Interviewer: A tyrosine sits on a strand of this Rieske domain-containing protein from candidate division NC10, with histidines and acidic residues nearby. That patch is the site for a nanobody design.

The target is: MARLVKVGDINELTPGQGKLVQVDGQDIALFNVNGTYYAMGAVCPHEEGPLHEGEVDGDTIICPWHSYDFNVKTGECSVDSELRVTTYVVKTEGKDLLIEVA

The starting nanobody is: QLQLVESGGGLVQPGGSLRLSCEASGFTISLRDMGWYRQAPGKQRELVAYIDTDGDTDYADSVKGRFTISRDNAKNTVYLQMNSLRPEDTAIYYCAKVHGRGGEEGLAYWGKGTPVTVSS

Predicted structure:
Amino acid sequence: MARLVKVGDINELTPGQGKLVQVDGQDIALFNVNGTYYAMGAVCPHEEGPLHEGEVDGDTIICPWHSYDFNVKTGECSVDSELRVTTYVVKTEGKDLLIEVA
Amino acid sequence: QLQLVESGGGLVQPGGSLRLSCEASGFTISLRDMGWYRQAPGKQRELVAYIDTDGDTDYADSVKGRFTISRDNAKNTVYLQMNSLRPEDTAIYYCAKVHGRGGEEGLAYWGKGTPVTVSS
């Protein structure tokens, strides 16, 4: 059964902004991409760069360390099929942002 | 979806010129290192020209002084101006979104390629 964990408020995350949260001891990056919220693991799989600090460009997040980019919907890296991050379902309830975890 | 579409290739005589274009969609070219690679029959794909996010460029020794990489950020398009073409420039030319400085082989997102043939 999936459970929902509150991770913030929609007013805390403006379009193009990323934010770091922790759920069950996991670092998760939240992003507002043109009014739609996405979540992915916050640790870049290349050399552990902080994805929550990455630049949002369309549907991609650009890691600030070595510029690998990851699709917010799939977690996939366009230039290296062996690099991916876990993605999470984000839901809103009123102003609350929630992440669905197993 | 990410897409790179090359155009401008074709048949040209030695000494001639061609301008290749690479229109990108799904990402912003000025936020990425971009490059042109080429692959001749029986050879490995090699870097031809590279432009980084700051607009700094680099070239393979074999094309230096003859080829110029540039970009038009408003059109999200990268160009390769190829002058003084030689038969050894014959190859399929690929636009690439590259990872890292110098565009390491195998760490790139590739276009479909545009063939260039230089012969009399």
């Amino acid at each position: 059964m999936a459970r929902l964990v509150k991770v913030g408020d929609i007013n805390e995350l403006t379009p193009g902004q990323g934010k770091l949260v922790q759920v069950d001891g996991q670092d998760i990056a939240l992003f507002n991409v043109n009014g739609t919220y996405y979540a992915m693991g916050a640790v870049c799989p290349h050399e552990e760069g902080p994805l929550h600090e990455g630049e949002v460009d369309g549907d991609t997040i650009i890691c600030p360390w070595h510029s690998y980019d990851f699709n917010v919907k799939t977690g996939e890296c366009s230039v290296d099929s062996e690099l991916r991050v876990t993605t999470y379902v984000v839901k809103t309830e009123g102003k609350d942002l929630l992440i669905e975890v197993a | 979806q990410l897409q790179l579409v090359e155009s401008g290739g074709g048949l040209v005589q030695p000494g001639g010129s061609l301008r290749l274009s690479c229109e990108a969609s799904g990402f912003t070219i000025s936020l990425r290192d971009m490059g042109w690679y080429r692959q001749a029959p029986g050879k490995q794909r090699e870097l031809v020209a590279y432009i980084d996010t700051d607009g700094d460029t680099d070239y393979a020794d074999s094309v230096k002084g003859r080829f110029t990489i540039s970009r038009d950020n408003a059109k999200n398009t990268v160009y390769l101006q190829m002058n003084s073409l030689r038969p050894e420039d014959t190859a399929i030319y690929y636009c690439a979104k590259v990872h890292g400085r110098g565009g390491e082989e195998g760490l790139a997102y590739w276009g479909k390629g545009t063939p260039v043939t230089v012969s009399s």

How do they meet?

Designer: Every structure and binding effect here comes from computed models of the complex and their interfaces, not from measurement. Numbering is sequential along each chain, not by an antibody scheme.

In the binder's CDR1 loop, T28 hydrogen-bonds to target D57, and L31 lies against target E55, D57 and I62. Binder R32 forms salt bridges with target D57 and D69, hydrogen-bonds to T60 and rests on I62. In CDR3, binder K97 pairs with target D69 and hydrogen-bonds to S78, while binder H99 meets target H66 and that tyrosine, Y68. Each variant is compared with the template, the best design so far.

Interviewer: What happens with H99T and R101D?

Designer: The pair is predicted to be advantageous and becomes the template. T99 gives up the histidine's hydrogen bond to the target H66 backbone and sits against target Y68 and V79, while binder G100 gains a backbone bond to H66. D101 also reaches H66, whereas the arginine had no steady contact. Neither swap can be credited alone.

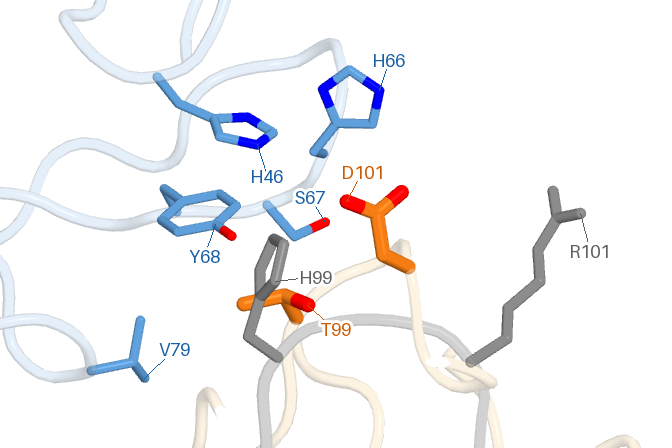
H99T and R101D near target H46, H66, Y68 and V79, with old side chains gray, new ones orange and target residues blue. Dashes in these pictures mark polar contacts in a single prediction; the text goes by what most predictions agree on, which may be fewer bonds.

Interviewer: And L107N?

Designer: It comes out ahead in the prediction and is kept. Leucine lay against target Y68 and D80. Asparagine contacts Y68 and V79 and hydrogen-bonds to the tyrosine, suggesting that a polar group suits this spot.

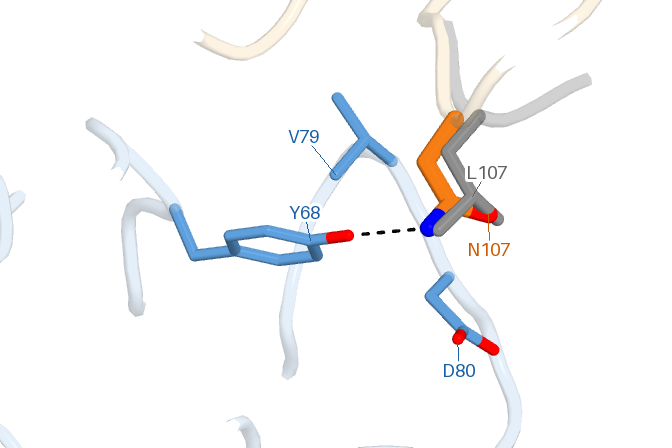
L107N beside target Y68, V79 and D80.

Interviewer: What about T99I?

Designer: It is predicted to weaken binding, so T99 stays. Isoleucine keeps the contacts with target Y68 and V79 and adds S67, but binder D101 loses the hydrogen bond it makes to Y68 in the template. The extra bulk may disturb that bond.

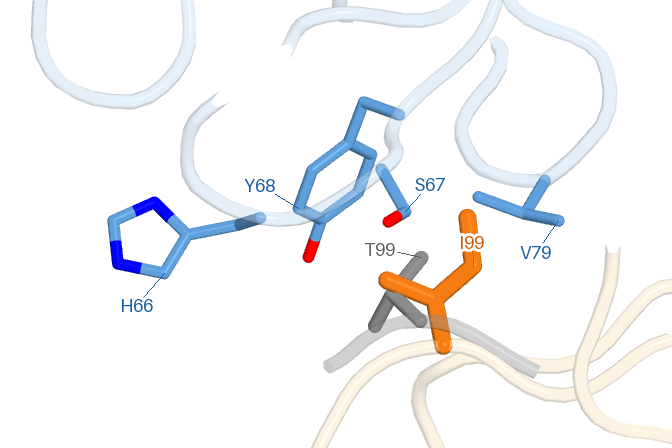
T99I beside target S67, Y68 and V79.

Interviewer: How do L31Y and T99Y fare together?

Designer: They come out far behind, and the model cannot place the binder reliably. Tyrosines may crowd the spaces where L31 met target I62 and T99 met target Y68, but either swap could be responsible.

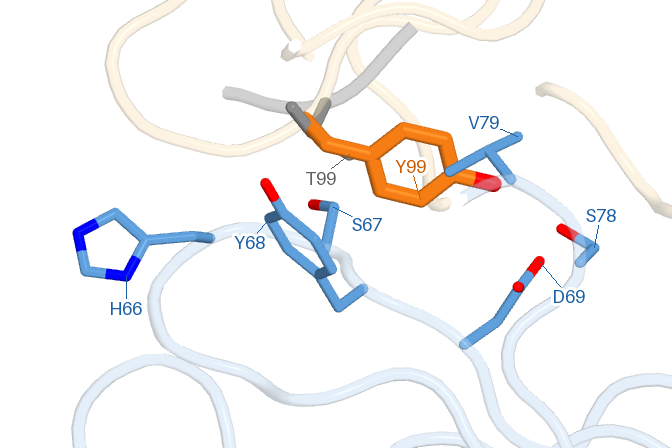
T99Y near target H66, Y68 and V79.

Interviewer: R32L with Y109R?

Designer: That is predicted to be very damaging, with no dependable binding arrangement. Leucine cannot make R32's salt bridges to target D57 and D69, a plausible cost. However, the binder ring that rested on target S78 is removed too.

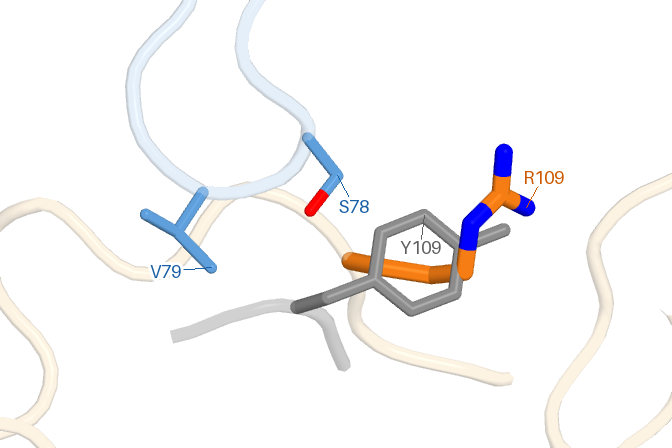
Y109R near target S78 and V79, overlaid on the template's pose.

Interviewer: And R32M with D101N?

Designer: The pair is predicted to weaken binding greatly, and its placement is uncertain. Methionine is long but lacks arginine's charge, while asparagine neutralizes the aspartate that hydrogen-bonded to target H46 and Y68. Either loss could matter.

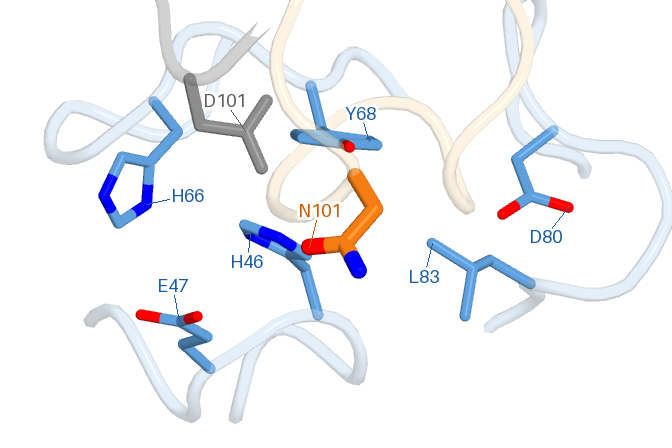
D101N near target H46, H66 and Y68, overlaid on the template's pose.

Interviewer: What does Y109F do?

Designer: It is predicted to strengthen binding and joins the template. Both rings rest against target S78, so the hydroxyl appears dispensable. The contacts don't explain why removing it helps.

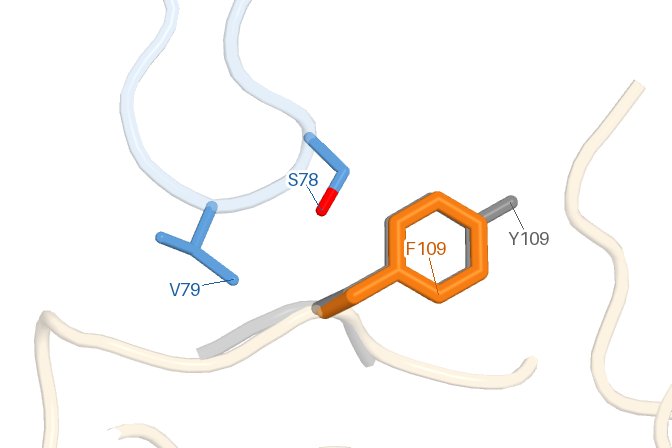
Y109F beside target S78 and V79.

Interviewer: What about G100D?

Designer: It falls far behind in the prediction and is not kept. Glycine made a backbone-to-backbone hydrogen bond with target H66. The variant has no trustworthy placement, so the cause is unclear.

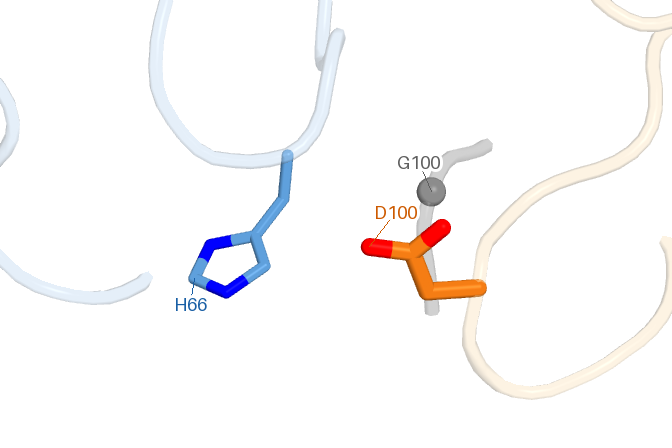
G100D near target H66, overlaid on the template's pose.

Interviewer: Suppose E104D, N107L and A108V come together?

Designer: They are predicted to be strongly damaging. Leucine contacts target Y68, V79 and D80 but cannot keep asparagine's hydrogen bond to Y68, and binder D101 loses its bond to that tyrosine too. Before and after, binder position 104 has no steady contact and 108 only grazes V79. The lost bonds may explain the result, without singling out a swap.

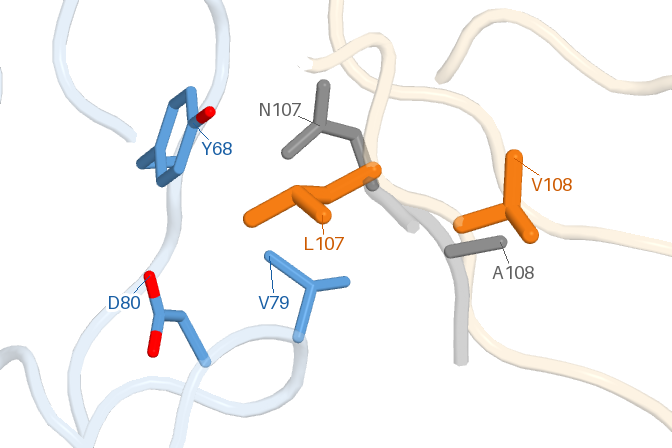
N107L and A108V beside target Y68, V79 and D80.

Interviewer: G26S with F109S?

Designer: This variant comes out far behind, with no reliable model of the complex. Binder G26 only brushed target D57, while F109 leaned on target S78. Losing the ring may be costly, though losing glycine's flexibility could be too.

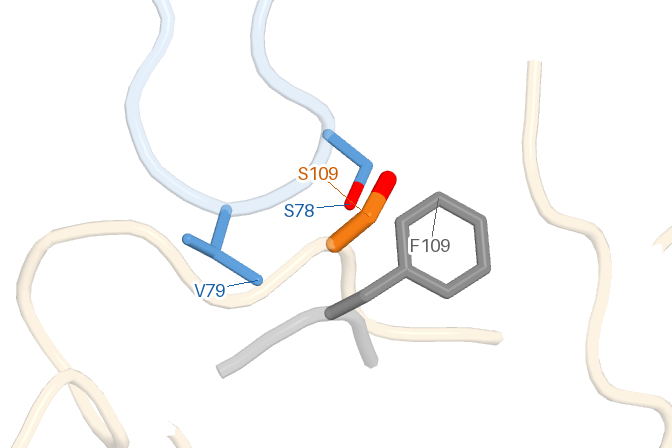
F109S near target S78 and V79, overlaid on the template's pose.

Interviewer: How does F27L fare?

Designer: It is predicted to be damaging, so F27 stays. Either residue only skims target D57, but binder R32 now presses against D57 and loses its hydrogen bond to target T60. F27 may help shape CDR1.

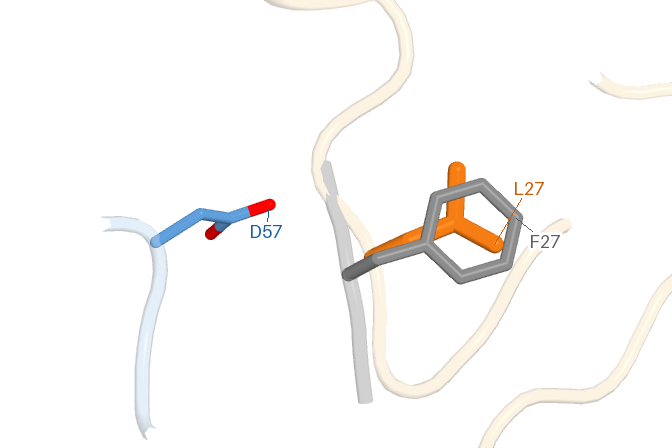
F27L beside target D57.

Interviewer: And F27Y with N107F?

Designer: Predicted binding is much weaker, and the binder's position is unresolved. Phenylalanine cannot supply N107's hydrogen bond to target Y68, while the added hydroxyl at binder position 27 might disturb CDR1. Their effects can't be separated.

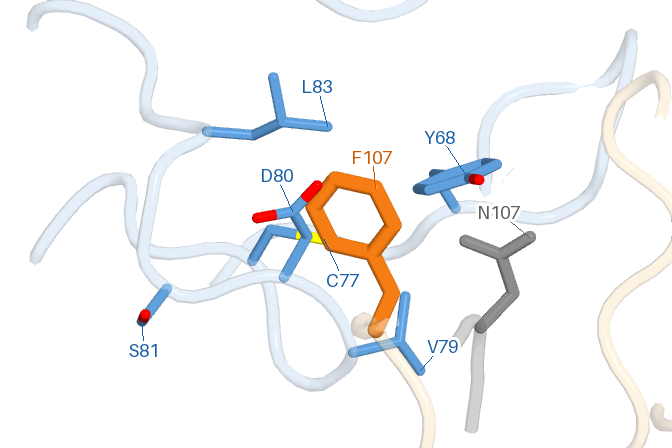
N107F near target Y68, V79 and D80, overlaid on the template's pose.

Interviewer: What does A108V do alone?

Designer: It is predicted to be very damaging. Valine, like alanine, hardly reaches target V79. Yet binder N107 settles against target Y68 and V79, and binder D101 loses its hydrogen bond to Y68. The effect looks indirect, and this swap could account for much of the earlier triple variant's loss.

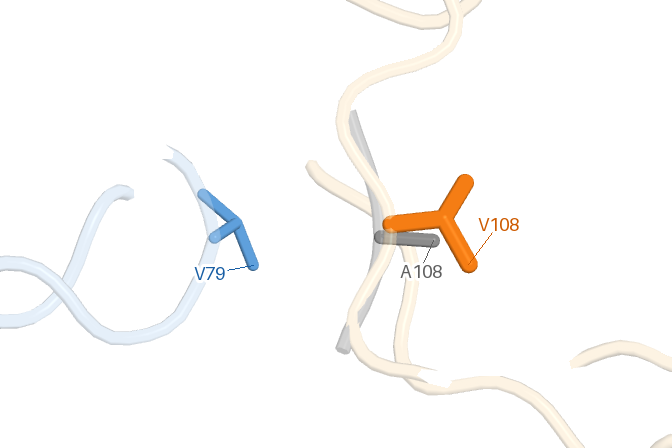
A108V beside target V79.

Interviewer: K97L?

Designer: It comes out far behind, without a credible predicted placement. Leucine can form neither lysine's salt bridge to target D69 nor its hydrogen bond to S78, so those interactions probably help anchor the binder.

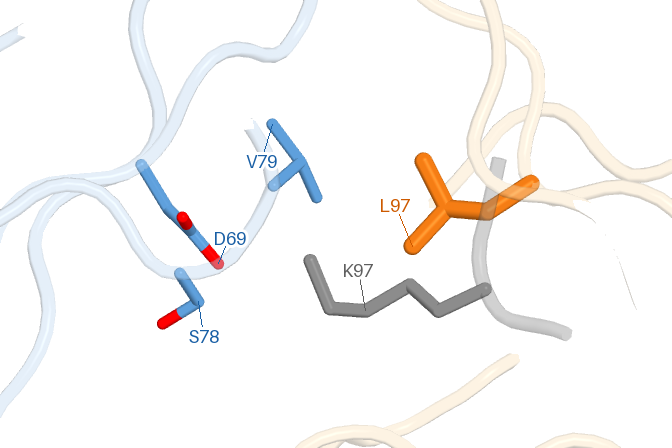
K97L near target D69, S78 and V79.

Interviewer: What about L31V with R32G?

Designer: They are predicted to weaken binding sharply, leaving the arrangement uncertain. Valine shortens the side chain lying along target E55, D57 and I62, and glycine removes the one bridging D57 and D69. Both could loosen CDR1's hold.

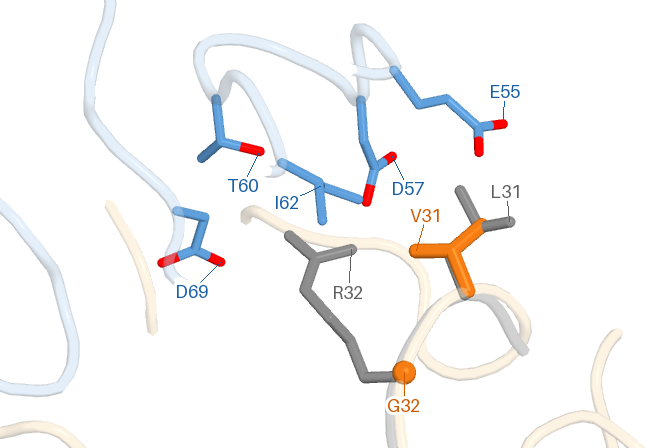
L31V and R32G near target E55, D57, I62 and D69, overlaid on the template's pose.

Interviewer: And R32Q by itself?

Designer: It is predicted to be highly damaging, again without a dependable complex. This variant isolates binder R32. Glutamine can hydrogen-bond but cannot form salt bridges with target D57 and D69, so arginine's charge and reach probably matter. That fits every replacement tried there.

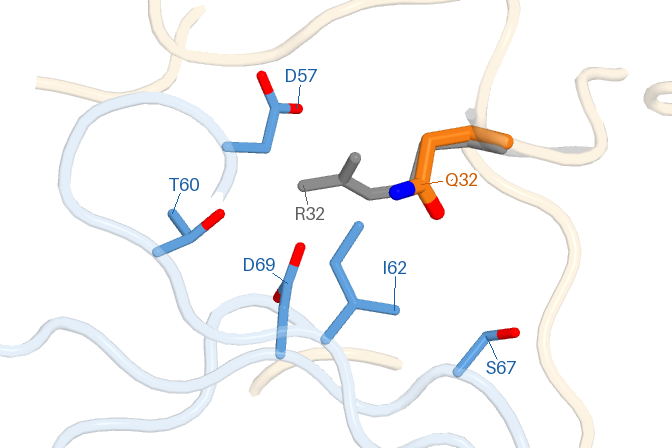
R32Q near target D57, T60 and D69, overlaid on the template's pose.

Interviewer: What happens with D33L, G100D and N107K?

Designer: The combination comes out ahead in the prediction and becomes the template. K107 trades the hydrogen bond to target Y68 for a salt bridge with D80, and lies along Y68 and V79. L33 grazes target S67, where aspartate had no steady contact. D100 keeps the backbone bond to target H66, while binder L31 leaves target I62.

G100D alone was predicted to be very damaging, so context matters. Removing one negative charge and adding a positive one may offset the new aspartate near this acidic surface, but no swap earns the credit alone.

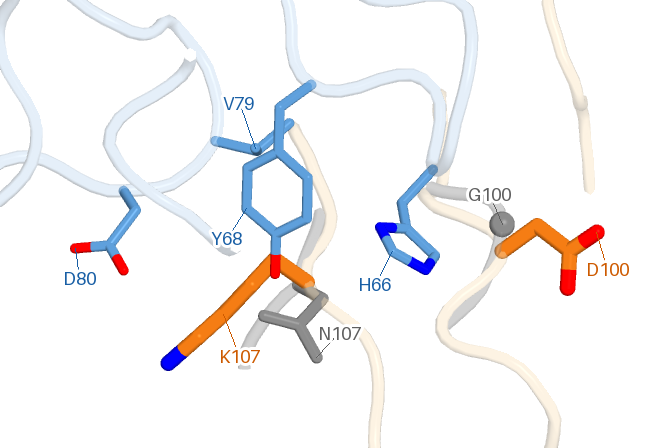
N107K and G100D beside target H66, Y68, V79 and D80.

Interviewer: How about T99Y, D100H and F109L?

Designer: They are predicted to weaken binding substantially. Y99 keeps target Y68 but loses V79, H100 merely brushes target H66 instead of bonding to it, and L109 only skims S78 and V79. Binder K107 also loses its packing against Y68 and V79. CDR3 seems to fit less snugly, although binder L31 regains target I62.

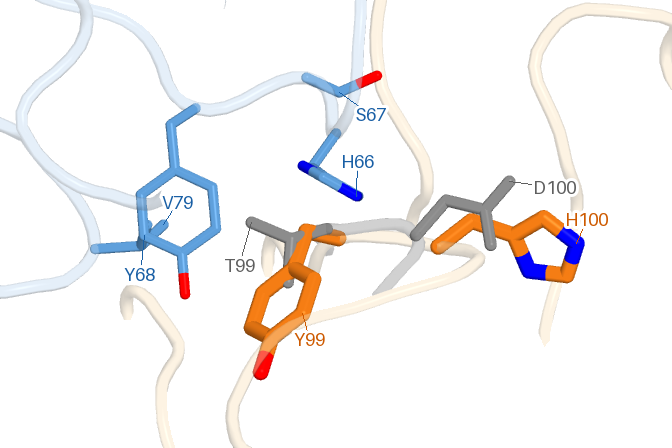
T99Y and D100H beside target H66, Y68 and V79.

Interviewer: And L33F, T99A and F109P?

Designer: That variant comes out far behind in the prediction, and the binder shifts. F33 rests on target S67, and binder L31, R32 and K97 gain contacts. But A99 loses target Y68, P109 leaves target S78, and binder D100 and D101 lose their hydrogen bonds to H66 and Y68. The new packing apparently cannot compensate.

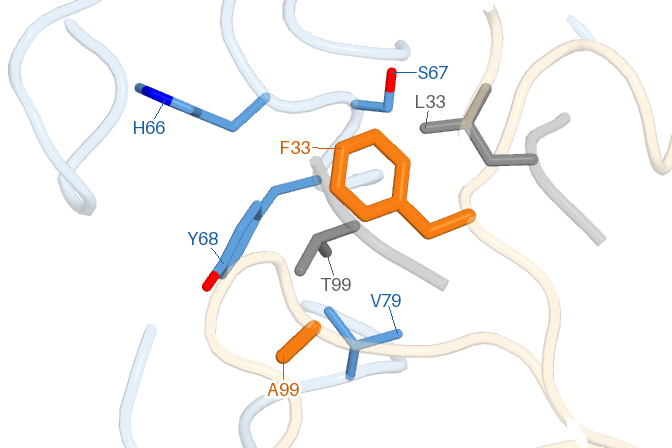
T99A and L33F beside target S67, Y68 and V79.

Interviewer: Which design is best overall?

Designer: The one carrying D33L, H99T, G100D, R101D, L107K and Y109F. It comes out far ahead of the start in the prediction, with a confidently modelled interface.

Its sequence is: QLQLVESGGGLVQPGGSLRLSCEASGFTISLRLMGWYRQAPGKQRELVAYIDTDGDTDYADSVKGRFTISRDNAKNTVYLQMNSLRPEDTAIYYCAKVTDDGGEEGKAFWGKGTPVTVSS

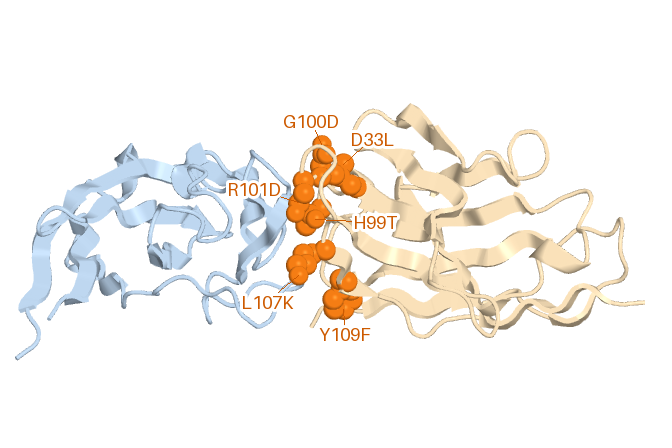
The whole final complex, with the target pale blue, the binder pale orange and side chains that differ from the start as orange spheres.

Interviewer: What does this target want from a binder?

Designer: The predictions favor long, positive side chains facing its aspartates: binder R32 at target D57 and D69, K97 at D69 and, alongside its companion swaps, K107 at D80. Binder T28 and L31 add contacts around target D57. Near target Y68, they favor a compact threonine at binder position 99 and a hydrogen-bonding aspartate at 101, with the backbone of 100 bonded to target H66. Phenylalanine at binder position 109 suits target S78.

They argue against neutralizing binder R32 or K97, enlarging T99 or A108, replacing F27 with leucine, or adding D100 alone. Extra packing tends not to pay when it costs the hydrogen bond between binder D101 and target Y68.